# Side-chain replacements in a nanobody against a bacterial DUF4160 domain-containing protein

The target was a bacterial DUF4160 domain-containing protein: MPTLSMFFGIIVQMNYRNEHNPPHIHATYQGHRASYDFDGNVTAGEPLPRKQHRILVAWIELHREELEANWTLAMNNEPIYPIAPLAL

The starting nanobody, numbered sequentially along its chain, was: QVQLQESGGGLVQAGGSLRLSCTVSGRNVITYTMGWFRQAAGKGREFVAAMEWEPGETYHTDSVKGRFTISKDSAKNTMYLQMNSLKPEDTAVYYCAHQGRVYDGGRSVVTFNWGQGTQVTVSS

Predicted complex (target, then binder):
């Protein structure tokens, strides 16, 4: 599962084989795992701890178009590309 | 392109220490974040530690807090992992990860790259 971005201890990944699910990413922080849609809603698992959850939701909003483009590439089995991290 | 070279792995007894290094090279490379991941035999790659290159804020997974310390030498484009009080369960291949940007003639591209890995083996 390719890594799209890494910031504030959060690892963001996207899977190529998701033909049955709505668009989403996988997020990991210090052993916490969750799936988020591109509106920032948790779709699987528990939300990341509060600080990281809020940071991730902001990042999703800032990069929505890049996430949607990557999802389209993934659905077509084409290489997806990394996205700039959220920086202070 | 971005190249990562890990070093410092090896065999050590439980309770011992090792220091891993990861040096970044390549033309016009900008570093955003670097990190250490590890993969034990038969398991997935797991997060160990990461550092925001500026301002230098660090993050560690719970199982290594107090034992492992991530640091950098910006002049050498090198990230380190100081591993103290090593346990047999720390045995894994350790991978450097780099997220950044490469500038190439008026164009820049966001990148994410893995190193080749360095083996750490902790014996009891």
């Amino acid at each position: 599962m390719p890594t799209l971005s890494m910031f504030f201890g959060i690892i963001v990944q996207m899977n190529y084989r998701n033909e049955h699910n709505p668009p989403h990413i996988h997020a990991t922080y210090q052993g916490h795992r969750a799936s988020y849609d591109f509106d920032g809603n948790v779709t699987a698992g528990e939300p990341l701890p509060r600080k990281q959850h809020r940071i991730l939701v902001a990042w999703i909003e800032l990069h929505r178009e890049e996430l949607e483009a990557n999802w389209t590439l993934a659905m077509n089995n084409e290489p997806i590309y990394p996205i700039a991290p959220l920086a202070l | 392109q971005v190249q990562l070279q890990e070093s410092g792995g090896g065999l050590v007894q439980a309770g011992g220490s090792l220091r891993l290094s990861c040096t970044v090279s390549g033309r016009n490379v900008i570093t955003y974040t670097m990190g250490w991941f590890r993969q034990a035999a038969g398991k997935g790659r797991e997060f160990v530690a990461a550092m925001e290159w500026e301002p230098g804020e660090t993050y560690h997974t719970d199982s290594v807090k107090g034992r492992f310390t991530i640091s950098k030498d910006s002049a050498k484009n090198t990230m380190y992992l100081q591993m103290n009080s090593l346990k047999p369960e720390d045995t894994a291949v350790y991978y450097c990860a780099h997220q950044g940007r490469v500038y190439d003639g008026g164009r820049s591209v966001v990148t994410f790259n893995w190193g080749q890995g360095t083996q750490v083996t902790v014996s009891s």

All structures and effects on binding described here were computed from models of the complex, and none was measured.

## Asparagine in place of Phe112

In this binder, asparagine in place of Phe112 sharply reduced predicted binding. The CDR3 phenylalanine had rested against target Thr3, Met6 and Pro82, whereas the candidate found no reliable binding position. A small polar amide was probably a poor cover for that largely nonpolar patch.

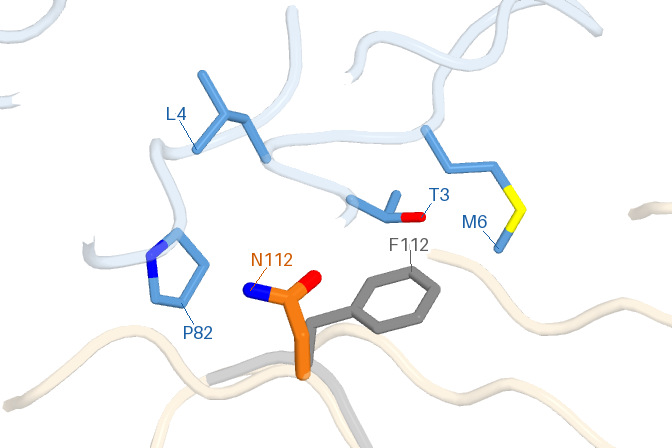
Asparagine (orange) in place of Phe112 (gray), overlaid on the earlier pose, with target Thr3, Leu4, Met6 and Pro82 in blue. These views use one predicted model apiece and draw its polar contacts as dashes; the text counts only contacts that most of the models share.

## Histidine in place of Phe112

The candidate with histidine at 112 was dropped, as it was predicted to bind far worse. It could not be placed with confidence either. Histidine offered a flat ring, but a polar one, which suggested that ring shape alone was not enough beside target Met6 and Pro82.

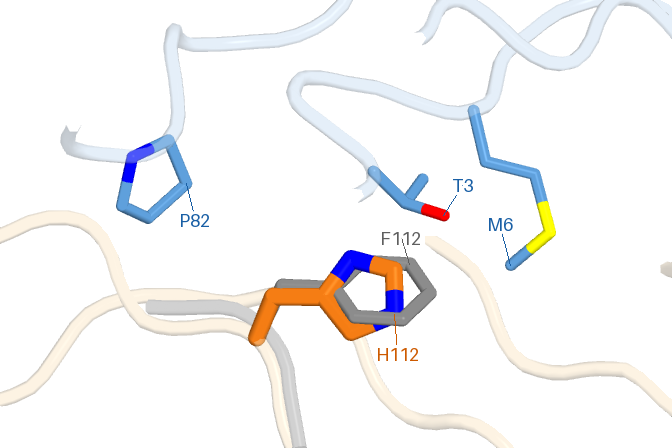
Histidine in place of Phe112, overlaid on the earlier pose, with target Thr3, Met6 and Pro82.

## Phenylalanine in place of Thr33

In silico, phenylalanine in place of Thr33 greatly lowered affinity. This CDR1 threonine had touched target Met6 and hydrogen-bonded to its backbone. No dependable complex emerged with phenylalanine, plausibly because it added bulk and had no hydroxyl to offer.

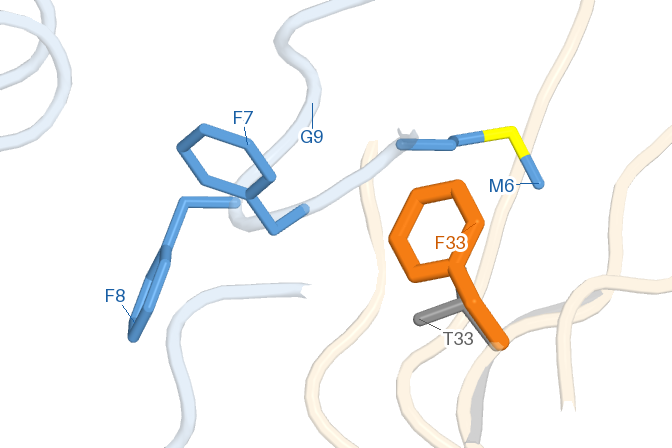
Phenylalanine in place of Thr33, overlaid on the earlier pose, with target Met6, Phe7, Phe8 and Gly9.

## Glycine in place of Glu54

Introducing glycine in place of Glu54 raised predicted binding, and this candidate became the baseline. Neither residue made lasting contact with the target, so the contacts did not explain the gain. Removing a charge or loosening CDR2 may have helped indirectly.

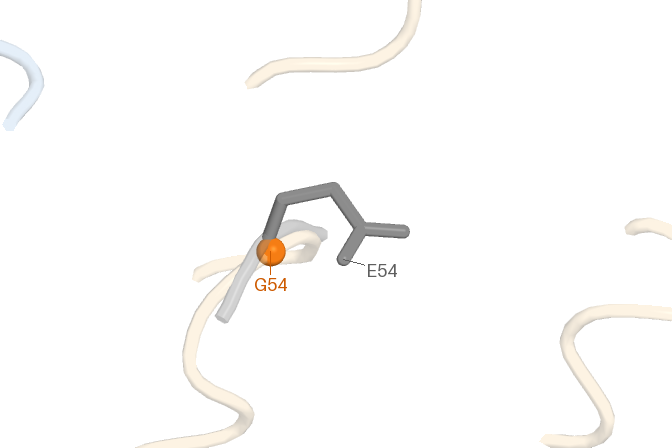
Glycine in place of Glu54, with no target residue near enough to be drawn.

## Leucine in place of Phe112

Computationally, the binder carrying leucine at 112 bound better than the baseline, and leucine was carried forward with Gly54. It kept the contacts with target Thr3 and Pro82 but gave up target Met6, which the binder's Ala97 now touched. A smaller side chain that was still hydrophobic may have let this part of CDR3 settle more comfortably.

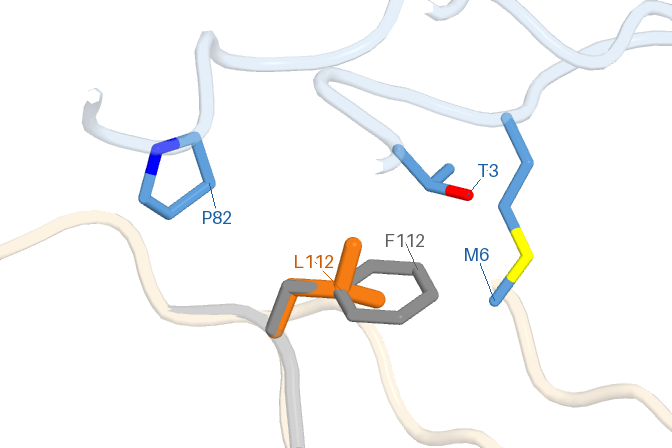
Leucine in place of Phe112, with target Thr3, Met6 and Pro82.

## Phenylalanine in place of Glu52

Modelled binding with phenylalanine in place of Glu52 worsened severely. In the baseline, this CDR2 glutamate lay against target Phe7 and Phe8 and hydrogen-bonded to the latter's backbone. The candidate had no convincing bound arrangement. Despite its aromatic neighbors, the position seemed to need a polar partner for the target's main chain.

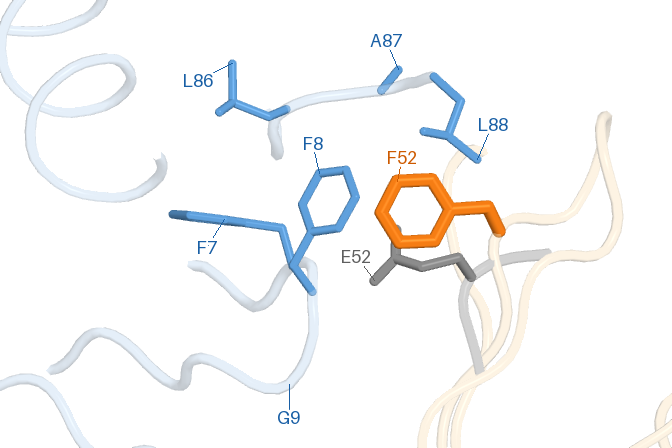
Phenylalanine in place of Glu52, with target Phe7 to Gly9 and Leu86 to Leu88.

## Methionine in place of Ala97

In this binder, methionine in place of Ala97 left predicted binding about the same, so alanine stayed. Either CDR3 residue touched target Met6. The binder's Phe47 now reached that methionine too, but its Thr33 lost the packing and backbone hydrogen bond there, and its Glu52 left target Phe7. The gain and the losses apparently cancelled.

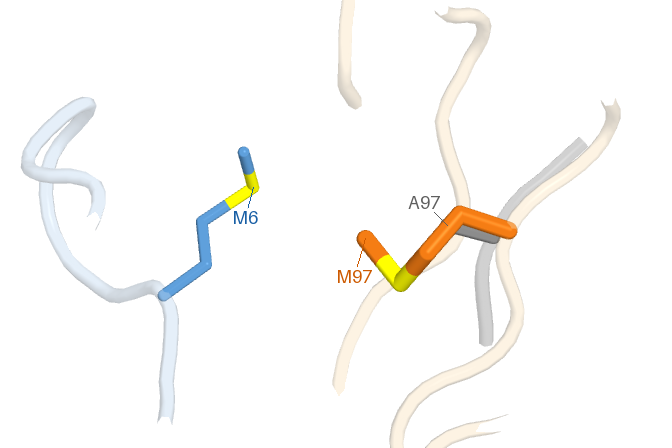
Methionine in place of Ala97, with target Met6.

## Aspartate in place of Glu52

The candidate with aspartate at 52 was kept as the new baseline, since it was predicted to bind better. The hydrogen bond to the backbone of target Phe8 survived, although the packing against target Phe7 and Phe8 went, as did that of the binder's Gln99 against target Met6. The shorter carboxylate may have made the same bond with less flexibility to give up.

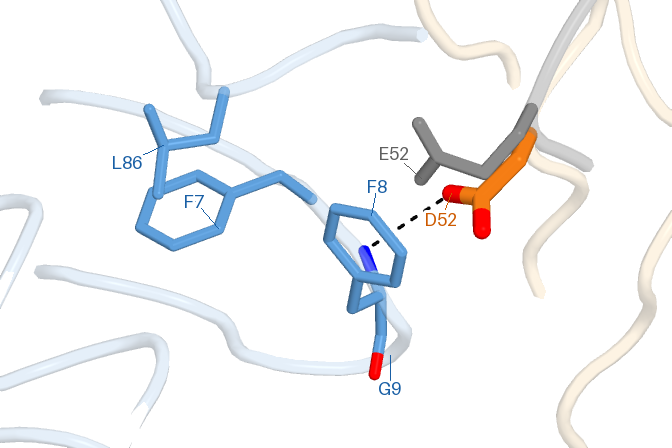
Aspartate in place of Glu52, with target Phe7, Phe8, Gly9 and Leu86.

## Phenylalanine in place of Leu112

In silico, restoring phenylalanine at 112 lowered affinity. The ring added target Met6 to leucine's contacts with target Thr3 and Pro82, while the binder's Ala97 lost its hold on that methionine. This reversed the earlier exchange and showed that the preference for leucine persisted with Asp52 in the binder.

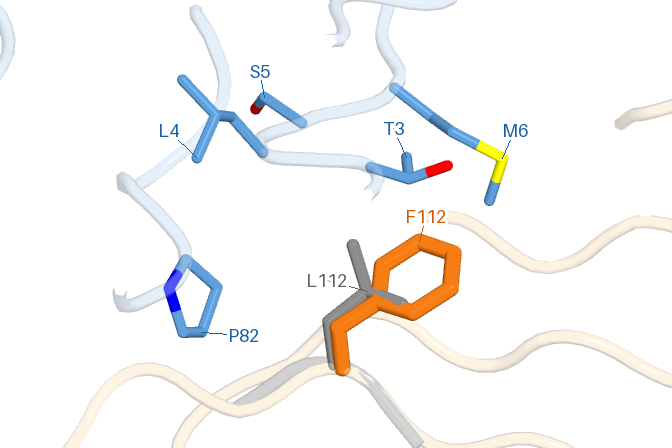
Phenylalanine in place of Leu112, with target Thr3 to Met6 and Pro82.

## Isoleucine in place of Asp52

Introducing isoleucine in place of Asp52 lowered predicted binding steeply. The binder's placement became uncertain, and a hydrocarbon side chain could not take over the hydrogen bond to the backbone of target Phe8. Since isoleucine is much smaller than the phenylalanine tried here, lost polarity was the likelier common cause.

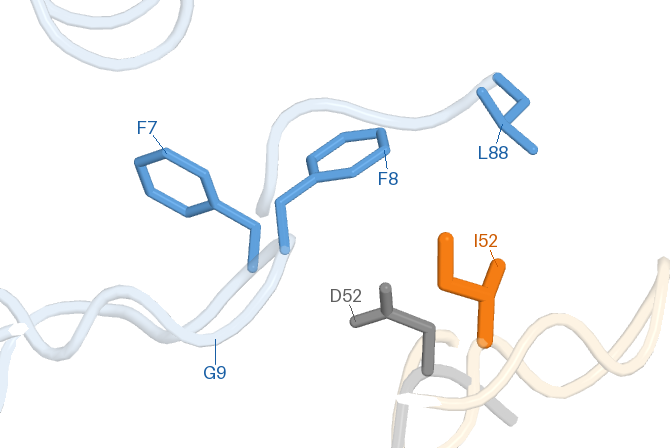
Isoleucine in place of Asp52, with target Phe7, Phe8, Gly9 and Leu88.

## Phenylalanine in place of Thr33, revisited

Computationally, the binder carrying phenylalanine at 33, now alongside Asp52, Gly54 and Leu112, bound far less favorably than the baseline. This time the ring lay against target Met6, Phe7 and Gly9, without threonine's backbone hydrogen bond. Elsewhere, binder Pro55 touched target Leu88, binder Glu57 formed a salt bridge with target Lys51, and the backbone of binder His60 hydrogen-bonded to target Gln30. These additions perhaps reflected a shifted binder rather than a better fit.

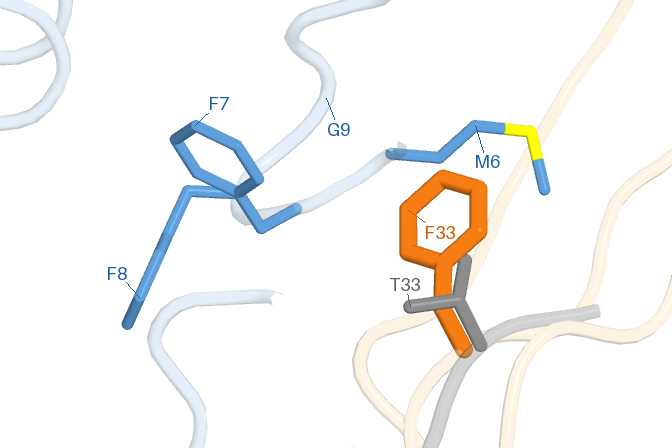
Phenylalanine in place of Thr33, with target Met6, Phe7, Phe8 and Gly9.

## Glycine in place of Tyr59

Predicted binding with glycine in place of Tyr59 worsened. The CDR2 tyrosine had covered target Phe8, Gly9 and Tyr29, of which glycine only grazed Gly9. The binder's Glu57 gained packing against target Phe8, a hydrogen bond to target Tyr29 and a salt bridge to target Lys51. However, binder Ala97 left target Met6, and binder Gln99 lost its bond to the backbone of target Ile83. The new contacts apparently could not make up for the missing ring.

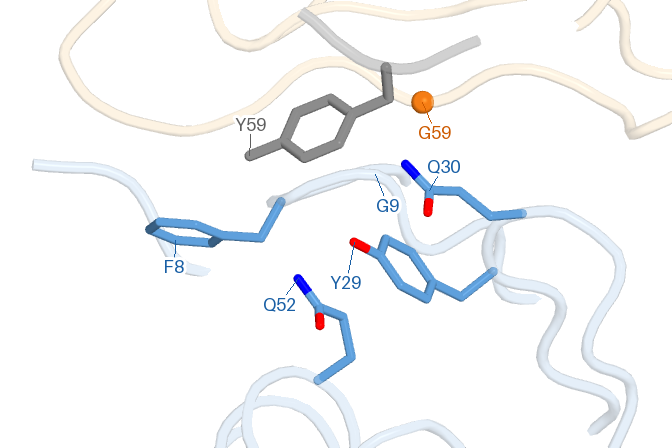
Glycine in place of Tyr59, with target Phe8, Gly9, Tyr29, Gln30 and Gln52.

## Threonine in place of Tyr32

In this binder, threonine in place of Tyr32 reduced predicted binding. The CDR1 tyrosine had spanned target Pro85 and Ala87, while threonine reached only the proline. The shorter reach probably cost more than a new contact between binder Pro55 and target Leu88 returned.

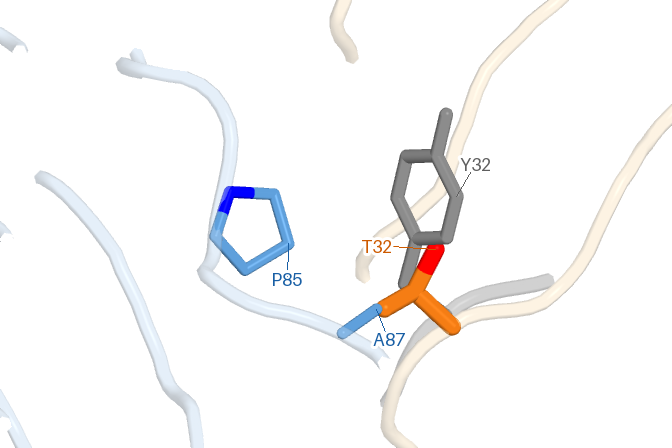
Threonine in place of Tyr32, with target Pro85 and Ala87.

## Tyrosine in place of Val110

The candidate with tyrosine in place of Val110 was dropped, with much weaker predicted binding. This CDR3 valine had nestled against target Pro82, Ile83 and Ala84. Tyrosine sat further along the same loop, on Ala84 and Pro85, presumably because it was too large for valine's niche.

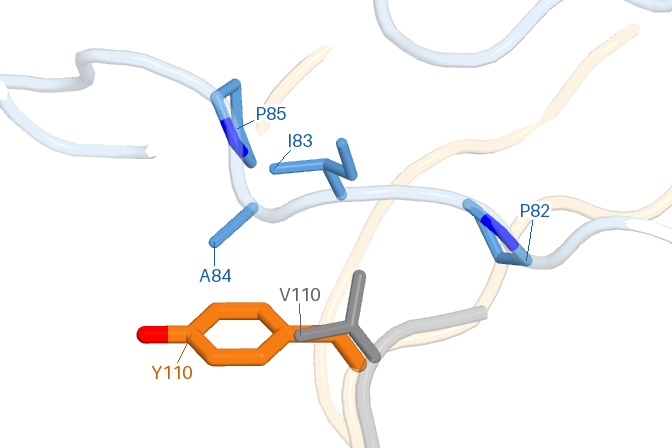
Tyrosine in place of Val110, with target Pro82, Ile83, Ala84 and Pro85.

## Alanine in place of Thr33

In silico, alanine in place of Thr33 lowered affinity. It still touched target Met6 but lacked the hydrogen bond to its backbone, and the binder's Ala97 also lost contact with that residue. With small and large nonpolar replacements both falling short, threonine's hydroxyl looked important, and bulk seemed an added penalty.

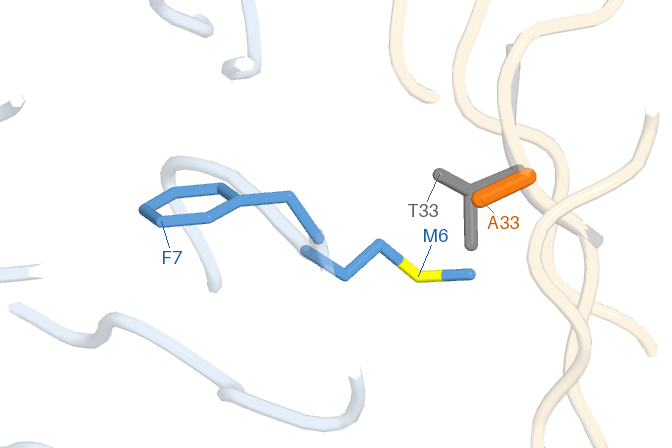
Alanine in place of Thr33, with target Met6 and Phe7.

## Proline in place of Val110

Introducing proline in place of Val110 lowered computed binding. Proline kept target Ala84 but lost Pro82 and Ile83, while the binder's Asp52 gained packing against target Phe8. Its ring, tied back to the main chain, probably could not follow the target loop as valine's branches had.

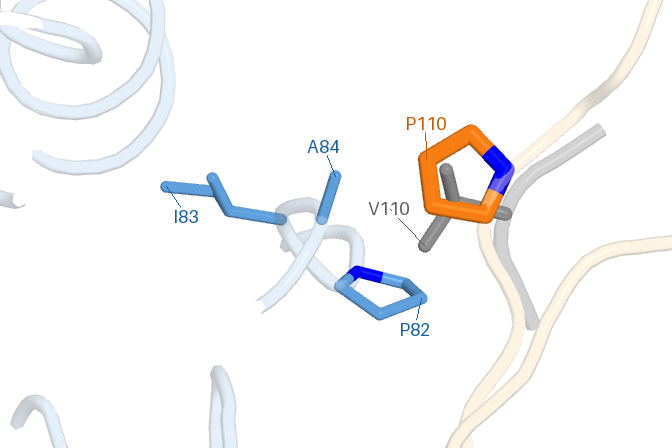
Proline in place of Val110, with target Pro82, Ile83 and Ala84.

## Tryptophan in place of Tyr59

Computationally, the binder carrying tryptophan at 59 bound comparably to the baseline, and tyrosine was retained. Both rings covered target Phe8, Gly9 and Tyr29. Taken with the glycine result, this suggested that a broad aromatic face mattered more than its exact identity.

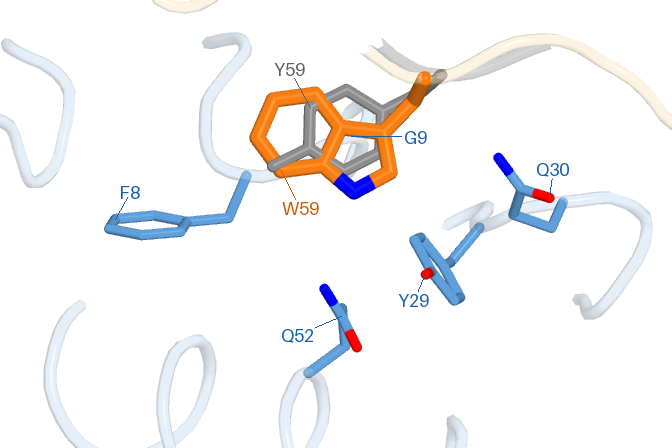
Tryptophan in place of Tyr59, with target Phe8, Gly9, Tyr29, Gln30 and Gln52.

## Arginine in place of Gln99

Predicted binding with arginine in place of Gln99 worsened greatly. This CDR3 glutamine had lain against target Ser5 and Pro85, hydrogen-bonding to that serine and to the backbone at target Met6 and Ile83. Arginine gave no trustworthy complex. Longer, charged and able only to donate hydrogen bonds, its side chain probably could not stand in for an amide that also accepts them.

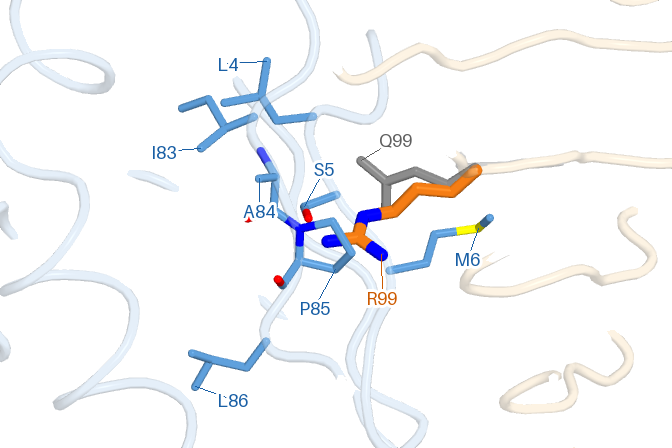
Arginine in place of Gln99, overlaid on the earlier pose, with target Leu4 to Met6 and Ile83 to Leu86.

## Aspartate in place of Leu112

In this binder, aspartate in place of Leu112 reduced predicted binding drastically. Where leucine had leaned on target Thr3 and Pro82, the candidate lacked a well-defined position. Burying a charge there was likely costly, in keeping with the results for asparagine and histidine.

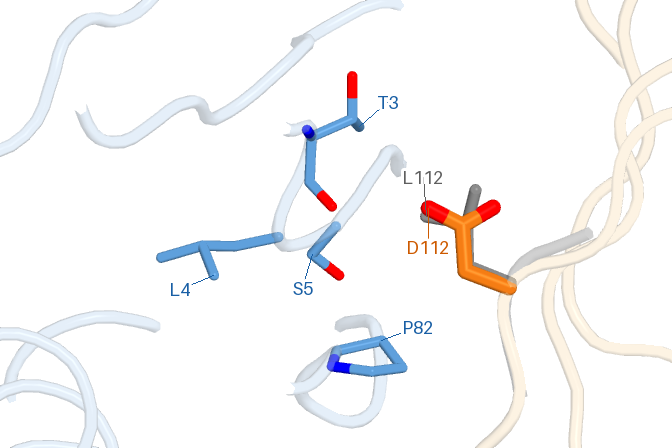
Aspartate in place of Leu112, with target Thr3, Leu4, Ser5 and Pro82.

## The design with Asp52, Gly54 and Leu112

The best design carried aspartate in place of Glu52, glycine in place of Glu54 and leucine in place of Phe112. It was predicted to bind far better than the starting nanobody, and its interface was modelled with confidence.

Its sequence was: QVQLQESGGGLVQAGGSLRLSCTVSGRNVITYTMGWFRQAAGKGREFVAAMDWGPGETYHTDSVKGRFTISKDSAKNTMYLQMNSLKPEDTAVYYCAHQGRVYDGGRSVVTLNWGQGTQVTVSS

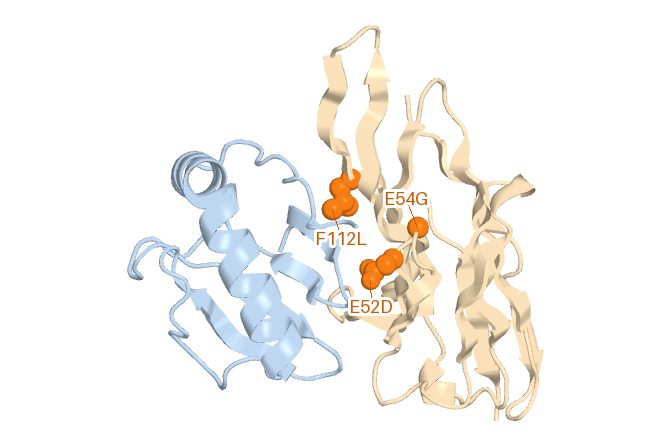
The whole final complex, with the target in pale blue, the binder in pale orange and the side chains that differ from the start as orange spheres.

The predictions favored a binder that met the target's backbone with compact polar side chains: threonine at 33 for target Met6, aspartate at 52 for target Phe8, and glutamine at 99 for target Met6 and Ile83, with a further bond to target Ser5.

Around these, they favored well-sized nonpolar surfaces: leucine at 112 against target Thr3 and Pro82, valine at 110 along target Pro82 to Ala84, tyrosine at 32 over target Pro85 and Ala87, and tyrosine or tryptophan at 59 over target Phe8, Gly9 and Tyr29. Alanine sufficed at 97, and glycine was preferred to glutamate at 54 for no clear structural reason. The binder's framework Phe37 and Phe47 together covered target Met6 and Ile11 but were never varied.

The predictions argued against polar or charged residues at 112, nonpolar ones at 33 or 52, arginine at 99, tyrosine or proline at 110, and removing the rings at 32 or 59.